Maturing a Nanobody Against the Ribonuclease P Protein, One Change at a Time

The target is the protein component of bacterial ribonuclease P, the enzyme that trims the leading end from precursor transfer RNAs. The structures and binding outcomes described here all came from a structure prediction model; none was measured in a laboratory.

Target sequence: MSEDYQGFRRLRKSWEYKRVKLMGCKYSTPHFVLLVADNVVDMSRLGVTVSRRVGNAVERNKVKRIIREFFRLNREKILDPLDYSVIARRGSAQLLSSEINLELKSLFLKTAINK

The binder is a nanobody, a single antibody domain that meets its target mainly through three loops, CDR1, CDR2 and CDR3. Residues are numbered sequentially along the chain, not by an antibody scheme.

Starting nanobody: DVQLVESGGGLVQAGGSLRVSCAASGRTFSIIAMGWFRQAPGKEREFVAAIIIVDGETYYADSVKGRFTISRDSAKNTVYLQMNSLKPEDTAVYYCAAADYVVPRGFSVPISYPYWGQGTQVTVSS

Predicted starting complex, target first:
């Protein structure tokens, strides 16, 4: 259905997150890590992890929402049917939404390796 | 929008050094990467170097690694390309470029950069 559709289908199972972590390419900015892996479903999927080290539940949910909205709004620019796992680091909850967006854009720029 | 102005080009002997600069103005707060490309007569514009603004990570074309250094002065919104051990084949127009959005082509291709300077000529004599 429209379940999990916020610009990407979601990673749900712990083994899916583990697979992306073990198999994927890793990219970093000061407050985020992005893992990118091939998948067999031929569609883009997104997982978001915000650990308790980032903040309380309200702060963590805010960060998750900003990350998901970024991917939803930029889905047309993300052409590859891959698994994406975003991990927020300590300090990310203190960033402005615009600062989070700049770091996420930078992560995407780093991942867009062609040739 | 964003405007880029290059300076510092010129004539230099092989083995010499030259530093070119690129000053950014306008809506610079949205820039996520800046880079240098070059174009020799009759050739396509080729990647030279890039710097990611958020963390300062740098990338270089293989042909310039170890000889060229990209750096940034965030207070002046200026990037520099220090070119050492110059060779005649480095002769080209050097263009500054900046990106404020994501394109799935990466930092080494021109289409990833919506903003360009007018270029500065670098000529390396034998």
């Amino acid at each position: 259905m429209s379940e999990d559709y916020q610009g990407f289908r979601r990673l749900r199972k712990s083994w899916e997150y583990k697979r992306v972590k073990l198999m994927g390419c890793k990219y970093s900015t000061p407050h985020f890590v992005l893992l990118v892996a091939d998948n067999v479903v031929d569609m883009s999927r997104l997982g978001v992890t915000v650990s308790r080290r980032v903040g309380n539940a309200v702060e963590r949910n805010k960060v998750k929402r900003i990350i998901r909205e970024f991917f939803r709004l930029n889905r047309e620019k993300i052409l590859d049917p891959l698994d994406y796992s975003v991990i927020a680091r300590r300090g990310s909850a203190q960033l402005l939404s615009s600062e989070i967006n700049l770091e996420l854009k930078s992560l995407f720029l780093k991942t867009a390796i062609n040739k | 929008d964003v405007q880029l102005v290059e300076s510092g080009g010129g004539l230099v002997q092989a083995g010499g050094s030259l530093r070119v600069s690129c000053a950014a103005s306008g809506r610079t707060f949205s820039i996520i990467a800046m880079g240098w490309f070059r174009q020799a007569p009759g050739k396509e514009r080729e990647f030279v170097a890039a710097i990611i603004i958020v963390d300062g990570e740098t990338y270089y074309a293989d042909s310039v690694k170890g000889r060229f250094t990209i750096s940034r002065d965030s207070a002046k919104n200026t990037v520099y390309l220090q070119m050492n051990s110059l060779k005649p084949e480095d002769t080209a127009v050097y263009y500054c470029a900046a990106a404020d959005y994501v394109v799935p082509r990466g930092f080494s291709v021109p289409i990833s950069y919506p903003y360009w300077g007018q270029g500065t000529q670098v000529t390396v004599s034998s």

In the predicted complex, the nanobody sat mostly against a target helix running from about Leu102 to Thr111. From CDR1, binder Ile32 packed on target Lys105 and Leu109. From CDR2, Ile52 lay against target Lys110, Val54 nestled among Thr29, Pro30 and Glu103, and Asp55 and Glu57 both formed salt bridges with Lys110. Asp55 also packed on Pro30. From CDR3, Val102 covered target Lys105 and Phe108, Pro104 rested on Lys77, and Phe107 packed on Leu109. The surface therefore offered both greasy patches and positive charges. Each mutant below was built on the best design so far, the incumbent, and judged against it.

Mutant 1. The change was Val54Leu, in CDR2. It was predicted to be strongly harmful, so the starting design remained the incumbent. Val54 had packed on target Thr29, Pro30 and Glu103; with leucine there, the model could not settle on a reliable pose. Both side chains are hydrophobic, so the likelier problem is size: this pocket may have little room for a larger residue.

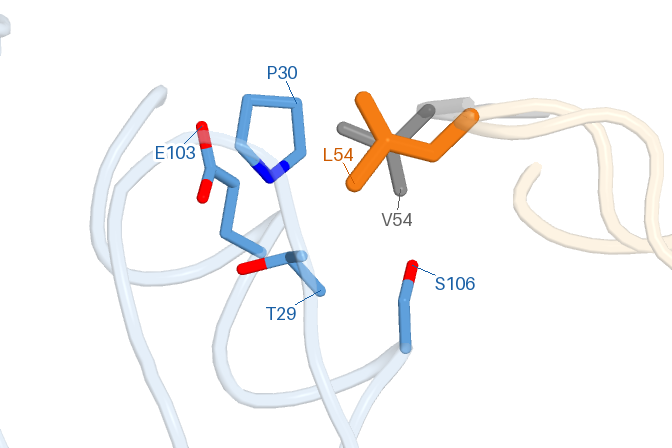
Val54Leu near target Thr29, Pro30, Glu103 and Ser106, with the old side chain in gray, the new one in orange and the target's residues in blue. In every panel, a dashed line is a polar contact in that particular model; the discussion ignores those that don't recur across predictions.

Mutant 2. Two changes were made together, Glu57Val in CDR2 and Arg105Lys in CDR3. The pair was predicted to be harmless, neither gaining nor losing noticeably, and the incumbent stayed. Glu57 gave up its salt bridge with target Lys110, leaving Val57 with only a light touch on that lysine. At position 105, arginine had just grazed target Ala112, and lysine did little more, brushing Ala112 and Lys115. Asp55 also paired with Lys110 in the incumbent, which may be why losing the charge at 57 cost so little.

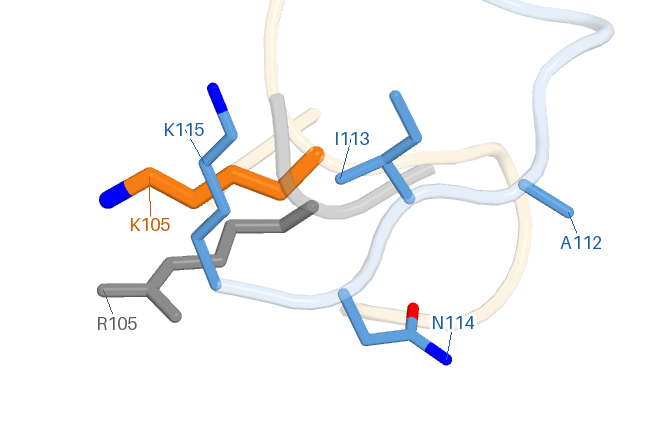
Arg105Lys, with target Ala112, Ile113, Asn114 and Lys115.

Mutant 3. Pro104Arg and Phe107Val were introduced together in CDR3. The pair was predicted to be helpful, and this mutant became the new incumbent. The direct contacts did not grow: Pro104 had packed on target Lys77, whereas Arg104 only skimmed it, and Phe107 had packed on Leu109, whereas Val107 lightly touched Asp80, Thr111, Ala112 and Lys115. The gains came elsewhere. Binder Ala33 now packed on target Leu109, Ala50 packed on Ile113, and the backbone of Gly106 formed a hydrogen bond to Asp80, although Val102 lost its packing on Lys105 and Phe108. The smaller valine may have let the loop settle differently, but the two changes were never separated, so neither can claim the credit.

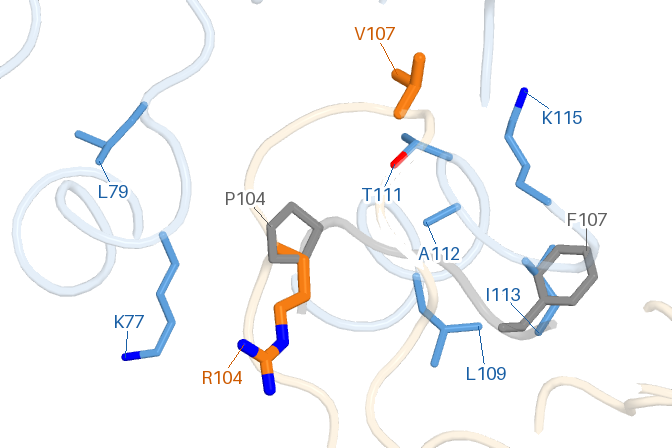
Pro104Arg and Phe107Val, with target Lys77, Leu79, Leu109, Thr111, Ala112, Ile113 and Lys115.

Mutant 4. Tyr59Phe in CDR2 was combined with Arg105Met in CDR3. Together they were predicted to be harmless, and the incumbent held its place. Tyr59 had packed on target Ile113 and Asn114; Phe59 kept only Ile113. Met105 reached a greasy patch that Arg105 had not, packing on Phe70, Asn74, Ile78 and Phe108, while the backbone at 105 kept its hydrogen bond with Lys77 and added one with Leu79. Against that, Val54 lost its packing on Pro30, and Gly106 lost its backbone hydrogen bond to Asp80. Gains and losses may simply have balanced.

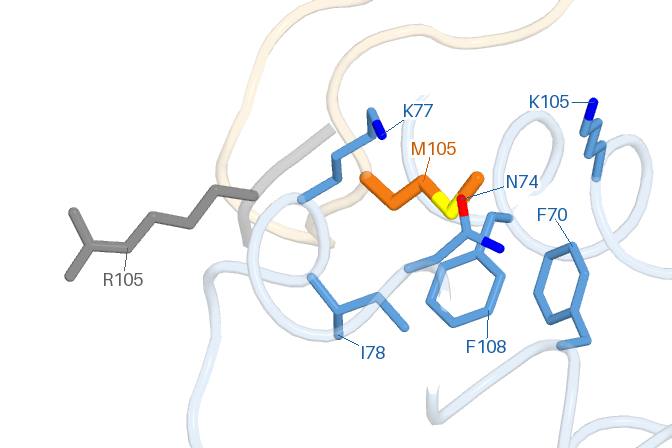
Arg105Met, with the old binder laid onto the new pose, near target Phe70, Asn74, Lys77, Ile78, Lys105 and Phe108.

Mutant 5. The change was Tyr101Glu, in CDR3. It was predicted to be helpful, and the mutant replaced the incumbent. Both the old tyrosine and the new glutamate made only slight contact with target Lys105, but the whole pose shifted. Val102 regained its packing on Phe108, while Ala33 let go of Leu109, and Ala50 and Tyr59 let go of Ile113. Opposite charges attract, so a glutamate near Lys105 is a plausible source of the gain, even though no firm salt bridge appeared in this pose.

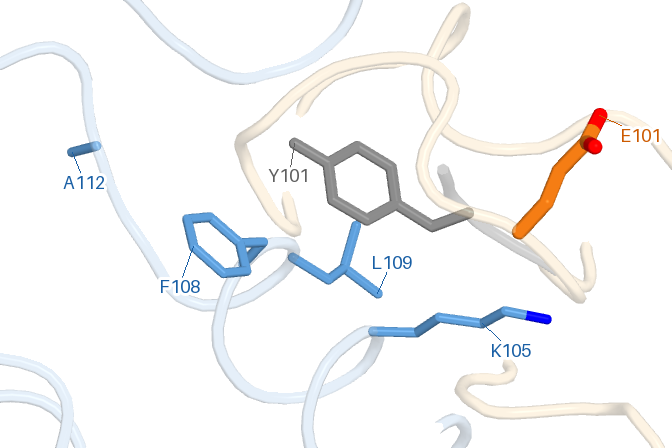
Tyr101Glu, with target Lys105, Phe108, Leu109 and Ala112.

Mutant 6. Ile32Gln altered the CDR1 residue that packed on target Lys105 and Leu109. It was predicted to be strongly harmful, and the incumbent was kept. With glutamine in place, the model no longer gave a trustworthy pose. Glutamine is polar, and burying it against leucine probably costs more than it returns.

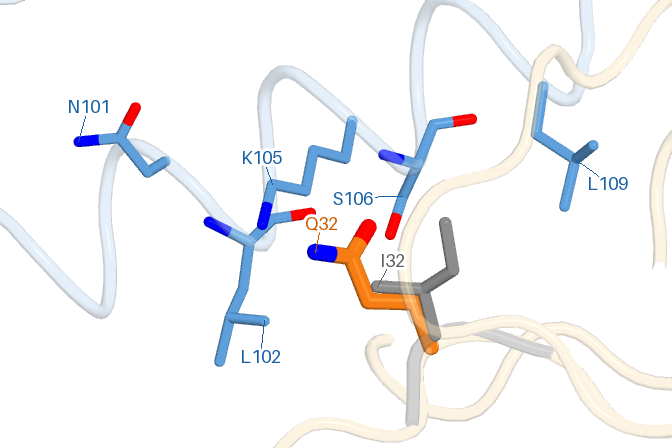
Ile32Gln, with the variant laid onto the earlier design's pose, near target Asn101, Leu102, Lys105, Ser106 and Leu109.

Mutant 7. Ala33Trp changed the neighboring CDR1 residue. It, too, was predicted to be strongly harmful, leaving the incumbent in place. The contacts alone would have suggested otherwise: Ala33 had only grazed target Leu109, whereas Trp33 packed on it, and binder Ile52 and Tyr59 gained packing on Leu109 and Ile113. The contacts do not explain the result. Tryptophan is far bulkier than alanine, and accommodating it may have strained the interface or the nanobody itself.

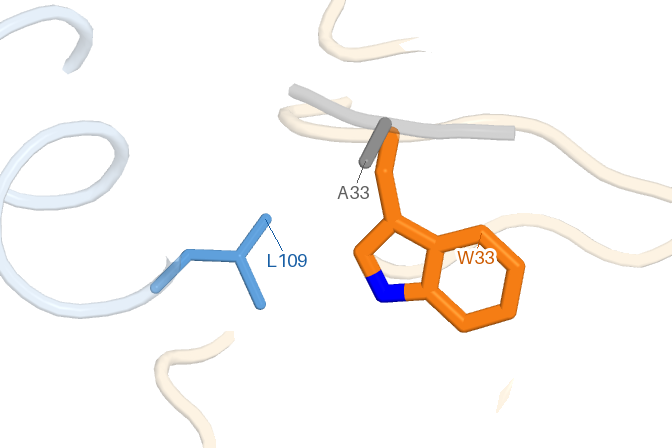
Ala33Trp, with target Leu109.

Mutant 8. Ile32Gly returned to CDR1, this time removing the side chain. This change was predicted to be strongly harmful, and the incumbent did not move. The firm packing of Ile32 on target Lys105 and Leu109 dwindled to faint touches on Leu102, Ser106 and Leu109. Some contacts appeared elsewhere, with the backbone of Asp100 hydrogen-bonding to Lys105 and Val102 packing on Phe70 and Asn74, but Val54 lost Pro30. Glycine has no greasy side chain to offer, and the new contacts evidently did not compensate.

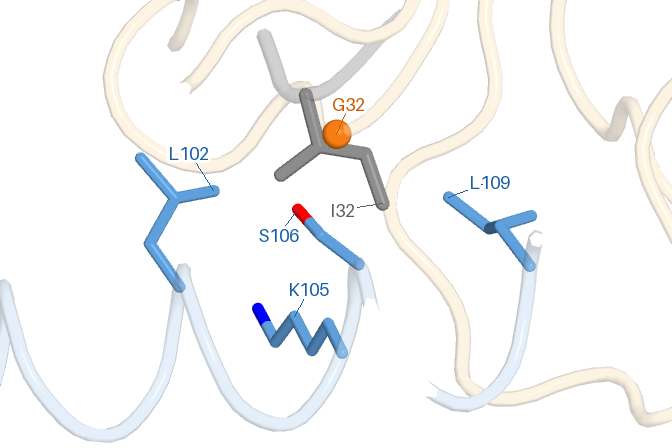
Ile32Gly, with target Leu102, Lys105, Ser106 and Leu109.

Mutant 9. Val102Met was made in CDR3, where valine packed on target Ile78, Lys105 and Phe108. It was predicted to be harmless, so the incumbent stood. Met102 kept all three contacts and added Phe70, Asn74 and Lys77. Methionine is longer but still hydrophobic, which suits this patch, yet the wider reach brought no predicted improvement.

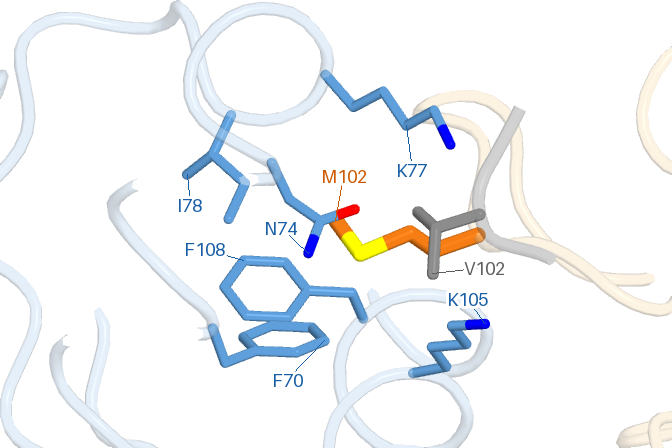
Val102Met, with target Phe70, Asn74, Lys77, Ile78, Lys105 and Phe108.

Mutant 10. Val102Tyr tested an aromatic residue at the same position. Once more the change was predicted to be harmless, and the incumbent remained. Here the contacts went the other way: Tyr102 packed on target Lys77 alone, giving up Ile78, Lys105 and Phe108. Contact counting does not explain why this cost nothing; the position seems tolerant.

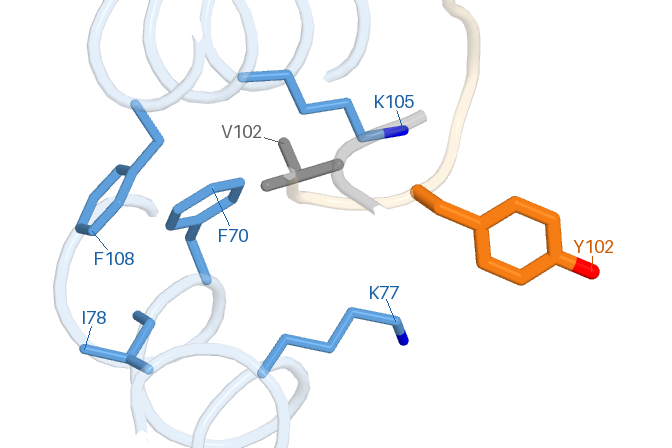
Val102Tyr, with target Phe70, Lys77, Ile78, Lys105 and Phe108.

Mutant 11. Gly106Met placed a long side chain on a CDR3 glycine. It was predicted to be harmful, and the incumbent was retained. Gly106 had been joined to target Leu109 and Thr111 by backbone-to-backbone hydrogen bonds. Met106 instead packed on Ala112, Ile113 and Asn114, and those bonds were gone. The added greasy contact apparently did not repay their loss.

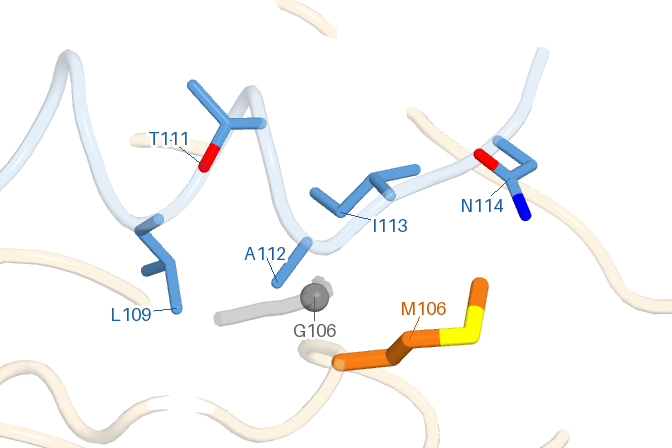
Gly106Met, with target Leu109, Thr111, Ala112, Ile113 and Asn114.

Mutant 12. Asp55Asn, in CDR2, exchanged a charged side chain for a neutral one of nearly the same size. It was predicted to be strongly harmful, and the incumbent survived. Asp55 had packed on target Pro30 and formed a salt bridge with Lys110; the asparagine version yielded no dependable pose. Since size hardly changed, the missing negative charge opposite Lys110 is the likely reason.

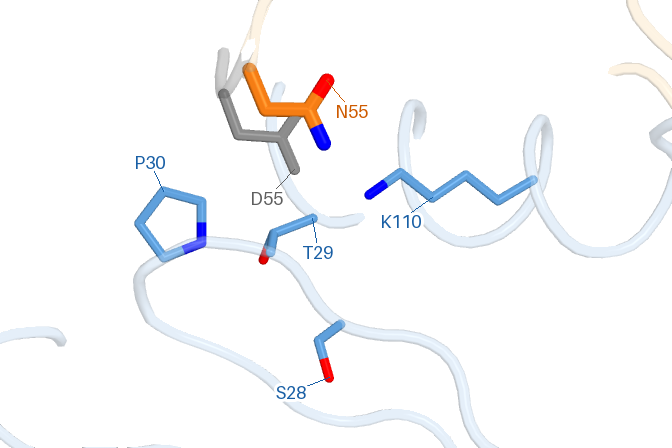
Asp55Asn, with target Ser28, Thr29, Pro30 and Lys110.

Mutant 13. Asp55Leu was paired with Arg105Lys. The combination was predicted to be strongly harmful, so nothing was carried forward. In the incumbent, Asp55 held Pro30 and Lys110, while Arg105 formed a salt bridge with target Asp80 and packed on Phe108, Thr111 and Ile113. No reliable pose emerged for the mutant. Leucine cannot pair with Lys110, which fits the previous result, but the share owed to Arg105Lys cannot be separated out.

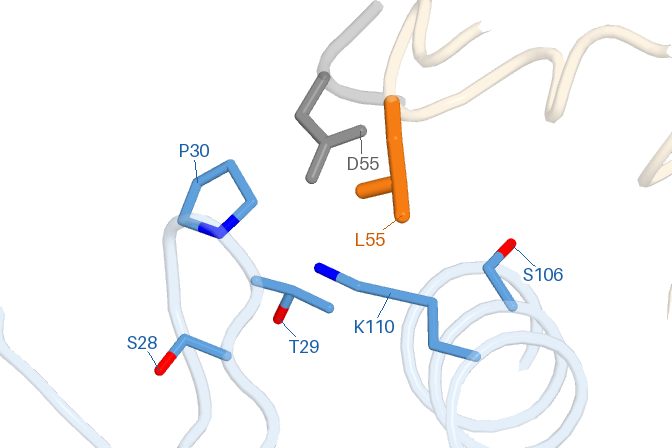
Asp55Leu, with target Ser28, Thr29, Pro30, Ser106 and Lys110.

Mutant 14. Tyr59Arg was made near the end of CDR2. It was predicted to be harmless, and the incumbent stayed. Tyr59 had barely met target Lys110; the arginine side chain formed a hydrogen bond to that residue's backbone. Arginine and lysine are both positive, so their repulsion may have offset the new bond.

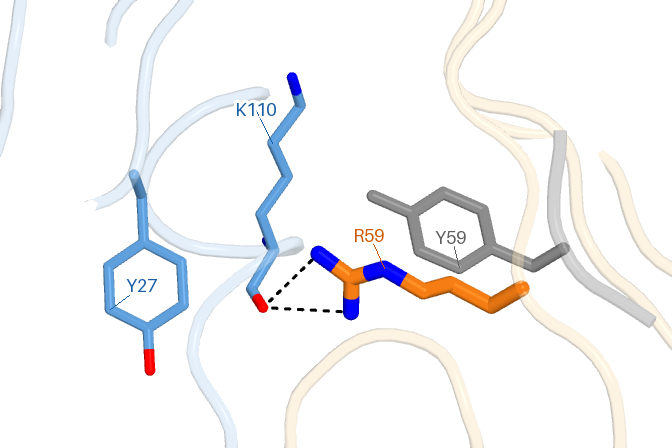
Tyr59Arg, with target Tyr27 and Lys110.

Mutant 15. Ile111Glu lay in CDR3, away from the interface. It was predicted to be helpful, and the mutant became the incumbent. Neither isoleucine nor glutamate made a steady contact with the target, so the contacts do not explain the gain. An indirect effect, through the nanobody itself, is possible but unproven.

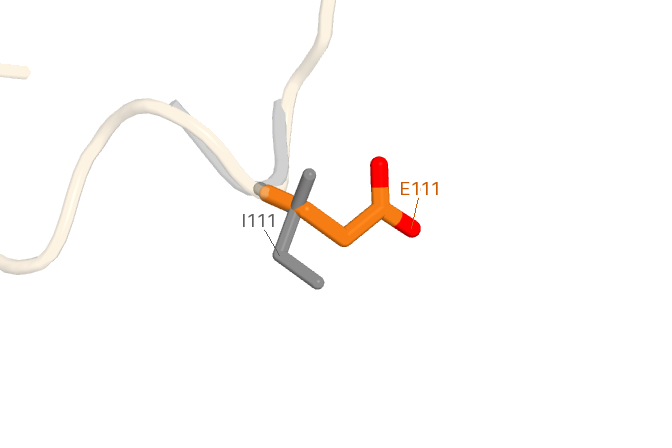
Ile111Glu, with no target residue close enough to be drawn.

The last incumbent was the best design overall. It carries Pro104Arg, Phe107Val, Tyr101Glu and Ile111Glu, and together these were predicted to be strongly helpful relative to the start.

Final nanobody: DVQLVESGGGLVQAGGSLRVSCAASGRTFSIIAMGWFRQAPGKEREFVAAIIIVDGETYYADSVKGRFTISRDSAKNTVYLQMNSLKPEDTAVYYCAAADEVVRRGVSVPESYPYWGQGTQVTVSS

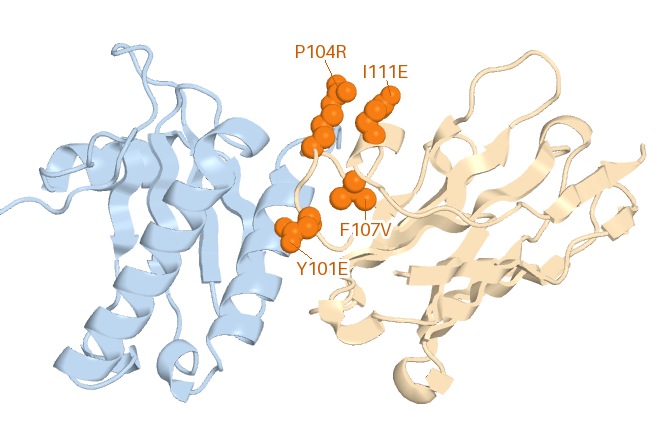
The whole final complex, with the target in pale blue, the binder in pale orange and the side chains that differ from the start as orange spheres.

What does this target want from a binder? The predictions favor a hydrophobic side chain at 32, where isoleucine packs on Lys105 and Leu109 and both glutamine and glycine failed. They favor valine at 54, since even leucine was too much, and a small residue at 33, where tryptophan failed. At 55 they favor aspartate, whose charge pairs with Lys110; the matching charge at 57 looks less essential, though it was tested only within a pair.

In CDR3, the predictions favor glutamate at 101, which forms a salt bridge with Lys105 in the final model, and glycine at 106, whose backbone bonds with Leu109. Position 102 accepted valine, methionine and tyrosine alike, and 59 was similarly forgiving. Arg105 binds Asp80 in the final model, but its replacements were tried only alongside other changes, so its importance is open. Arginine at 104 and valine at 107 are supported only as a pair, and glutamate at 111 helped for reasons the contacts do not show.

The patterns to avoid are polar or missing side chains at 32, extra bulk at 33, 54 or 106, and loss of the negative charge at 55. More contact was not reliably better: tryptophan at 33 added packing and still fared far worse.